Single substitutions in a minibinder against 3-dehydroquinate dehydratase

The target is 3-dehydroquinate dehydratase from Candidatus Pelagibacterales: MKKIILIDGPNLNLLGKREPEIYGFETLDDIHKLVKSHINEKKYDIETSFFQSNSEGEIVDCIQSSSQTSDGLIINAAGFSHTSVALLDALLAIQIPKIEIHLTNLFKREDFRHHSFISKGVNGVICGFGANSYLLAVDGINKLI

The starting design is a 90-residue minibinder: GKTYTGKLKKQAGKNKDFFVAPNSLMVVSMNEDGSSFDDDDSKKKRVQMLILNADDSIDVDAYIIDGDTMTDADGSYDEDTDELTITDKS

Here is the predicted structure of the unmutated complex.
Amino acid sequence: MKKIILIDGPNLNLLGKREPEIYGFETLDDIHKLVKSHINEKKYDIETSFFQSNSEGEIVDCIQSSSQTSDGLIINAAGFSHTSVALLDALLAIQIPKIEIHLTNLFKREDFRHHSFISKGVNGVICGFGANSYLLAVDGINKLI
Amino acid sequence: GKTYTGKLKKQAGKNKDFFVAPNSLMVVSMNEDGSSFDDDDSKKKRVQMLILNADDSIDVDAYIIDGDTMTDADGSYDEDTDELTITDKS
Repeated sequence: MKKIILIDGPNLNLLGKREPEIYGFETLDDIHKLVKSHINEKKYDIETSFFQSNSEGEIVDCIQSSSQTSDGLIINAAGFSHTSVALLDALLAIQIPKIEIHLTNLFKREDFRHHSFISKGVNGVICGFGANSYLLAVDGINKLI
Repeated sequence: GKTYTGKLKKQAGKNKDFFVAPNSLMVVSMNEDGSSFDDDDSKKKRVQMLILNADDSIDVDAYIIDGDTMTDADGSYDEDTDELTITDKS
């Protein structure tokens, strides 16, 4: 049994109510249920844990501990992808496989979202597929671990 | 099912340079009609996930995304021609 941690950054606790024309109507809980259903359907030997925080420091701590508790990491850092050297440095400090995800196609949004600081600390980036970005990341991380 | 073949778009001689290191992944997508990917839900999307393994081989998973629905497709990558092939199972 491999362990995968899925980390969701700031404001993702508001999914399903905020800006549904941009982010869709699915809550974070809905997405987590889709992830578990997908793992079961694919018959992956994966156990998931989920962590969401609006605090940069809590996400840093979670990333650091994940190398001892998990075999792979999937992160939607939300706005911190575009601002946080601290998250980048935390990702670089651990050696497990890592995938960055986004719900939207970042390159069609504001210019400040076109650059991800944390992308240098991960094995790949998946964006622009809504909730399916999470499912694609599960398939990807399964092959990397 | 319908088969579609396309080439990886090279940038400055970067065949396998699309990957930053072994054990990394890349996603390639386009609309079913061959036009460039966008997030317009009215178009089906052909999606391929490529993984560069430690031995320099490339694994391919393929998908059809139709609105919110994602289903598996058959996909391959030909290293000699840089061609990606996807066959939808519908």

The site combines helical target residues, including Lys42, Asn132, Leu135, Leu136, Asp139, Gly140 and Lys143, with a stretch running from Asn123 through Ile126 to Phe129. Asn105 lies in another loop. The binder meets this surface mainly through its strands. All structures, and all gains, losses and neutral effects, are computational estimates rather than measurements. Each design is compared with the reference, the best design up to that point.

The first design changes binder lysine 10 to aspartate, in a loop with no stable target contact. The predicted verdict on binding is an improvement, and the substitution enters the reference. Asp10 makes no stable contact either. Binder Ile51 now packs against target Leu144, but the link to this charge reversal is unclear.

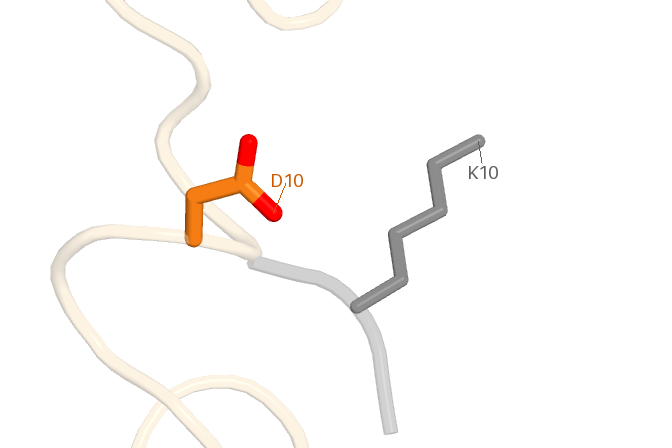
Lysine 10 to aspartate, with the old binder laid onto the new pose, the old side chain gray and the new orange; target residues, blue in these views, are too distant to appear. Here and below, any dashes link polar atoms that lie close in one sampled model; a bond that most other predictions lack is treated as absent in the text.

Binder methionine 70 to aspartate replaces a strand residue that packs against target Asn132, Leu135 and Leu136. The computed consequence for complex formation is a large loss. No reliable pose emerges, probably because a short, charged side chain cannot cover the leucines as flexible, nonpolar methionine does.

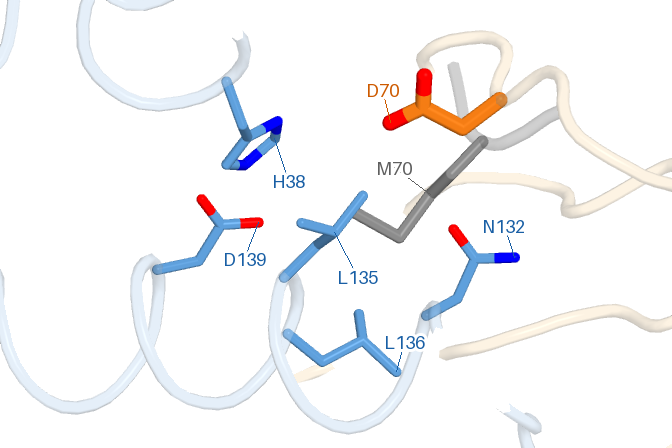
Methionine 70 to aspartate, with target His38, Asn132, Leu135, Leu136 and Asp139.

Binder valine 47 to isoleucine alters a strand position resting on target Phe129 and Leu136. The variant is predicted to be much less able to bind. Ile47 keeps both partners, but binder Ser29 loses contact with Phe129, suggesting that even one extra carbon disturbs the fit.

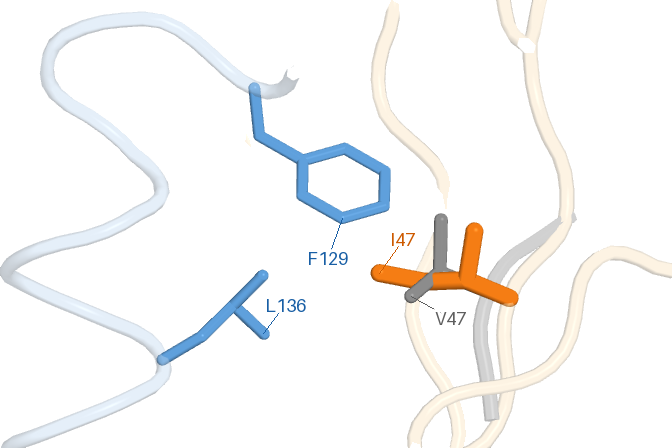
Valine 47 to isoleucine, with target Phe129 and Leu136.

Binder tyrosine 63 to asparagine removes a strand residue that lies against target Leu136 and Asp139 and hydrogen bonds to the latter. This substitution is expected to make binding far weaker. The model cannot place the binder with confidence. Asparagine can form hydrogen bonds, but presumably lacks the reach and packing surface of tyrosine.

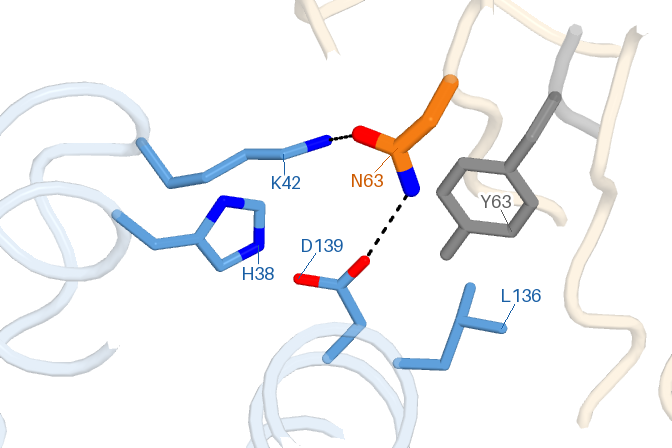
Tyrosine 63 to asparagine, with target His38, Lys42, Leu136 and Asp139.

Binder valine 27 to serine affects a strand contact with target Ile126 and Phe129. In the model, this binder holds the target far less well than the reference. Ser27 only grazes Val125 and Ile126, so the small, polar side chain probably leaves the hydrophobic patch poorly covered.

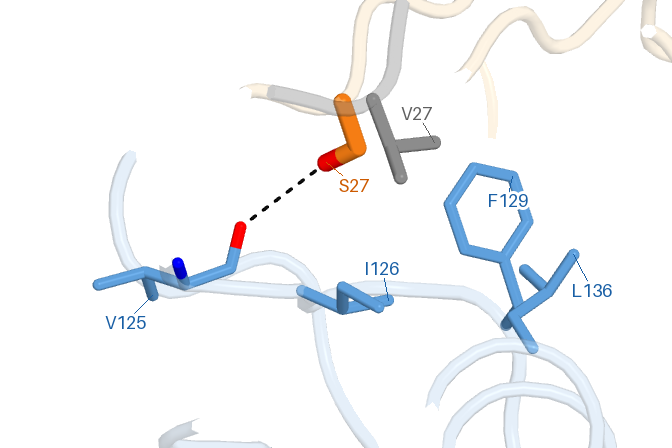
Valine 27 to serine, with target Val125, Ile126, Phe129 and Leu136.

Binder aspartate 38 to threonine changes a loop residue that packs against and hydrogen bonds to target Asn105, and makes a backbone hydrogen bond with Lys108. Predicted binding holds about steady, and the reference stands. Thr38 scarcely reaches either partner, implying that these polar contacts contribute little, perhaps because water can replace them.

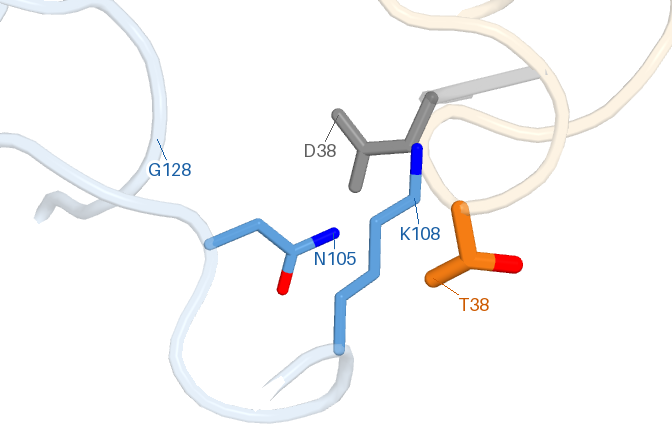
Aspartate 38 to threonine, with target Asn105, Lys108 and Gly128.

Binder leucine 25 to phenylalanine enlarges a strand residue that packs on target Gly124, Ile126 and Gly140 and shares a main-chain hydrogen bond with Asn123. The modelled result is a large loss of binding. Phe25 keeps that bond and touches Ile99 and the stretch from Asn123 to Ile126, but leaves Gly140, while binder Ile51 loses target Leu144. The ring may fit poorly enough to shift its neighbours, despite its wider contacts.

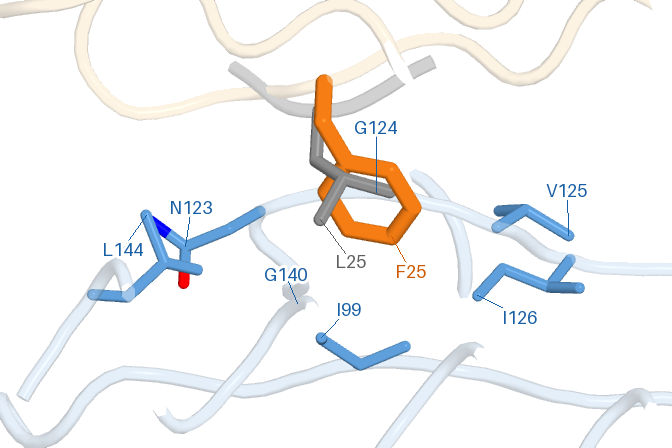
Leucine 25 to phenylalanine, with target Ile99, Asn123 to Ile126, Gly140 and Leu144.

Binder leucine 25 to tyrosine replaces the same contacts with Asn123, Gly124, Ile126 and Gly140. This variant is computed to be far less able to bind. Its pose is uncertain, consistent with a space ill suited to aromatic rings, where a hydroxyl may also be hard to satisfy.

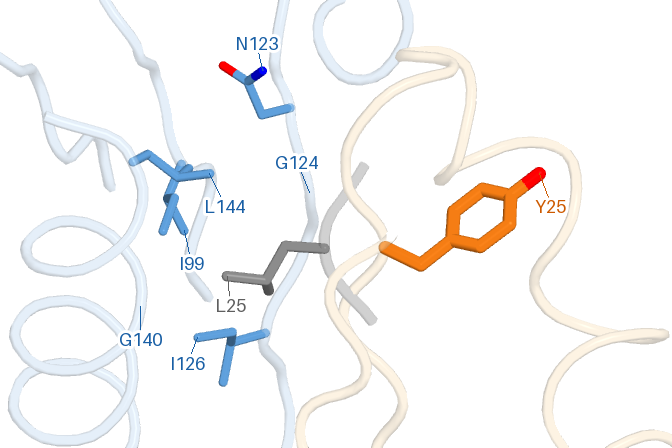
Leucine 25 to tyrosine, with target Ile99, Asn123, Gly124, Ile126, Gly140 and Leu144.

Binder phenylalanine 37 to tyrosine adds a hydroxyl to a loop residue lying against target Asn105, Gly128 and Phe129. The substitution is expected to make little difference to binding and is not kept. Tyr37 stays on Phe129 and hydrogen bonds to the Gly128 backbone, a gain possibly offset by lost packing.

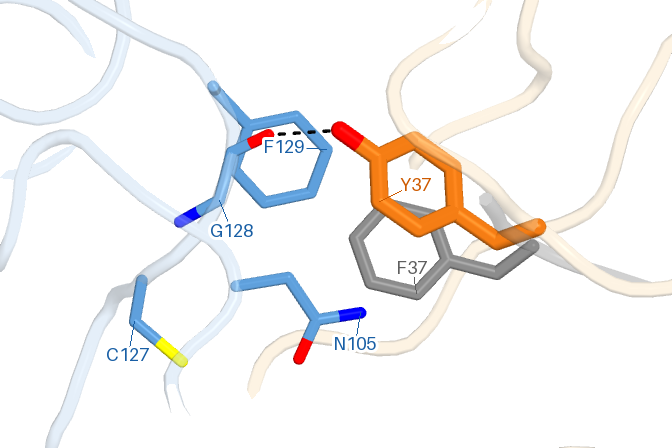
Phenylalanine 37 to tyrosine, with target Asn105, Cys127, Gly128 and Phe129.

Binder lysine 14 to tyrosine concerns a loop position without a persistent target partner. The resulting design is predicted to hold the target better than the reference and replaces it, with Asp10 retained. Tyr14 also has no persistent partner, so the contacts do not explain the gain.

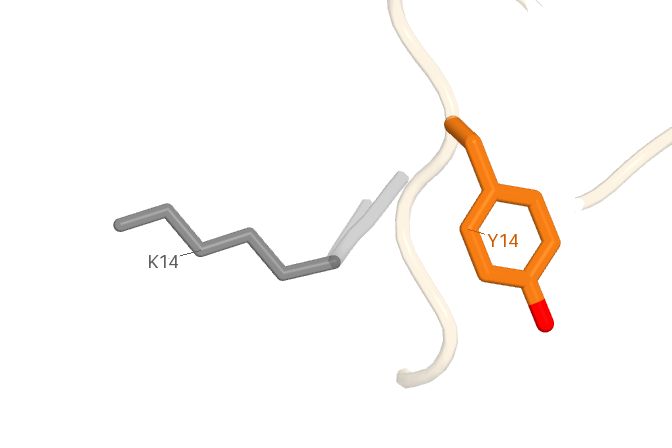
Lysine 14 to tyrosine, with the old binder laid onto the new pose and no target residue near enough to draw.

Binder leucine 25 to aspartate puts a charge where leucine meets target Asn123, Gly124, Ile126 and Gly140. Predicted binding worsens sharply. No dependable pose is found, and burying a carboxylate here is probably costly. Together with the aromatic variants, this suggests that both the shape and the nonpolar character of leucine matter.

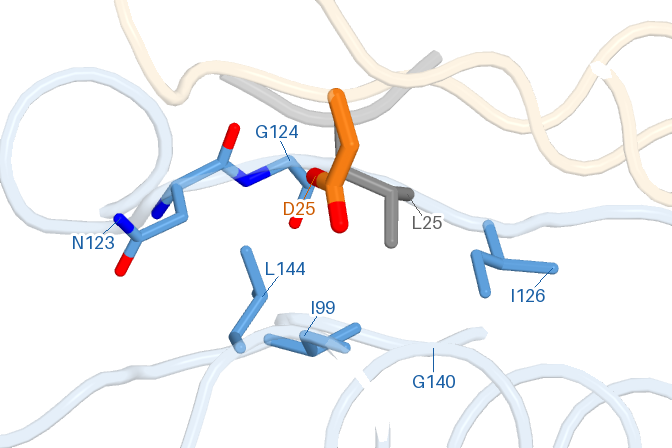
Leucine 25 to aspartate, laid onto the earlier design's pose, with target Ile99, Asn123, Gly124, Ile126, Gly140 and Leu144.

Binder asparagine 23 to phenylalanine changes a strand residue joined to target Asn123 by a backbone hydrogen bond. The computed effect on complex formation is a large loss. The binder has no well-defined placement. A backbone bond could in principle survive substitution, so the bulky ring may hinder the close approach it requires.

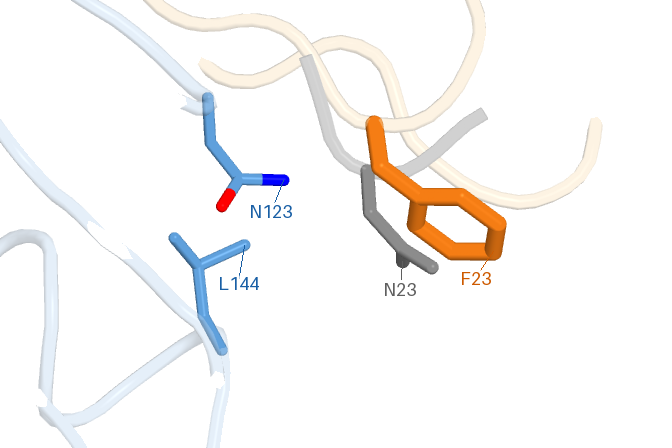
Asparagine 23 to phenylalanine, with target Asn123 and Leu144.

Binder aspartate 59 to glutamine neutralises a strand residue that only brushes target Lys143. The variant is predicted to be about as able to bind, and the reference is unchanged. Gln59 is equally marginal, so this charge seems to matter little.

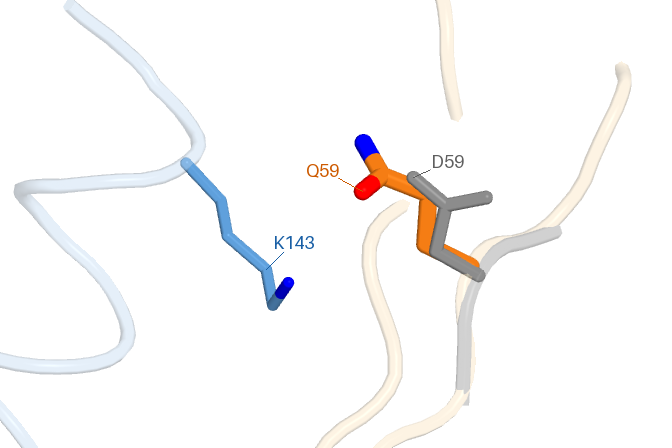
Aspartate 59 to glutamine, with target Lys143.

Binder arginine 46 to leucine alters a strand residue with no lasting target contact. The substitution is expected to tighten binding, and it joins Asp10 and Tyr14 in the reference. Leu46 makes no lasting contact itself. Binder Asp39 gains a hydrogen bond to target Asn105, while binder Phe37 leaves Asn105, Gly128 and Phe129. The effect appears indirect, perhaps through repositioning of that loop.

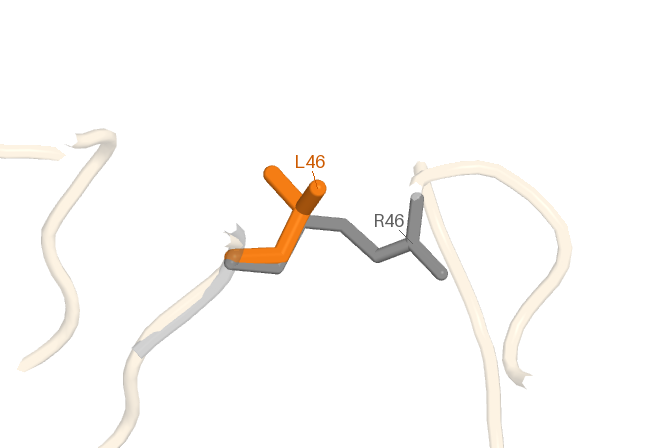
Arginine 46 to leucine, with no target residue close enough to show.

Binder glutamate 32 to alanine trims a loop residue that has no regular target partner. The modelled binder holds the target about as well as the reference, which stands. Ala32 likewise has no partner. Binder Val47 gains packing on target Leu136, while binder Asp39 loses its hydrogen bond to Asn105 and binder Lys45 leaves Phe129; these shifts may be minor or may cancel.

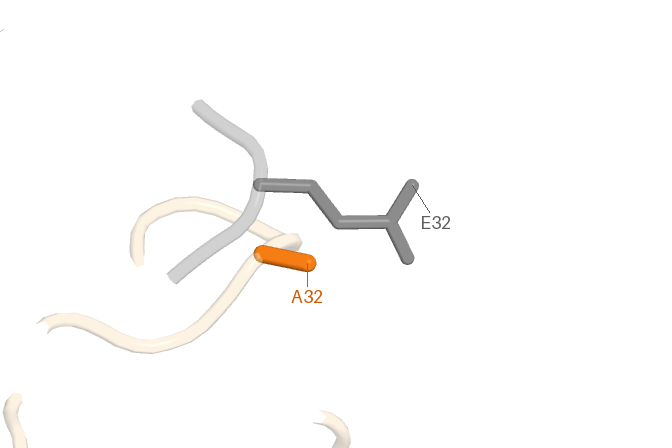
Glutamate 32 to alanine, with no target residue within drawing range.

Binder aspartate 38 to glutamate lengthens a loop residue whose contact is now a backbone hydrogen bond with target Lys108. Predicted binding is again about steady, and the substitution is not retained. Glu38 has no stable contact, and binder Asp39 stops packing on target Asn105. As with threonine, this loop's contacts appear dispensable.

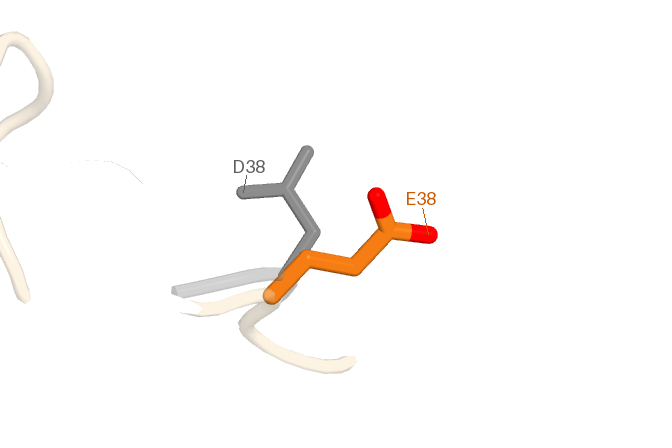
Aspartate 38 to glutamate, with no target residue near enough to appear.

The best design combines lysine 10 to aspartate, lysine 14 to tyrosine and arginine 46 to leucine. It is predicted to bind far better than the starting design, with a confidently modelled interface.

Its sequence is: GKTYTGKLKDQAGYNKDFFVAPNSLMVVSMNEDGSSFDDDDSKKKLVQMLILNADDSIDVDAYIIDGDTMTDADGSYDEDTDELTITDKS

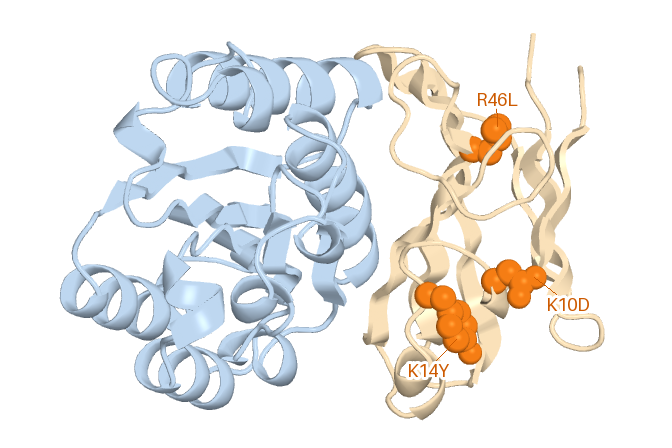
The whole final complex, with the target pale blue, the binder pale orange and side chains that differ from the start as orange spheres.

The predictions favor a closely fitted, largely nonpolar strand surface over target Ile126, Phe129, Leu135, Leu136 and Gly140. On the binder, this means compact aliphatic side chains at Leu25, Val27 and Val47, a long nonpolar one at Met70, and Tyr63 to cover target Leu136 while hydrogen bonding to Asp139. Binder Asn23 and Leu25 supply backbone hydrogen bonds with target Asn123. Packing by binder Met49, Ile51 and Ile65 persists, as do salt bridges from binder Asp61 to target Lys143 and binder Asp72 to target Lys42, although none of these positions is tested.

The predictions disfavor short polar or charged replacements at binder positions 25, 27, 63 and 70, and added bulk at 23, 25 and 47. Positions 32, 37, 38 and 59 tolerate the changes tried, without benefit. Every computed gain removes a positive charge from a position lacking stable target contact, though this does not establish charge as the cause. The predictions therefore favor preserving the central contacts and seeking improvement outside them.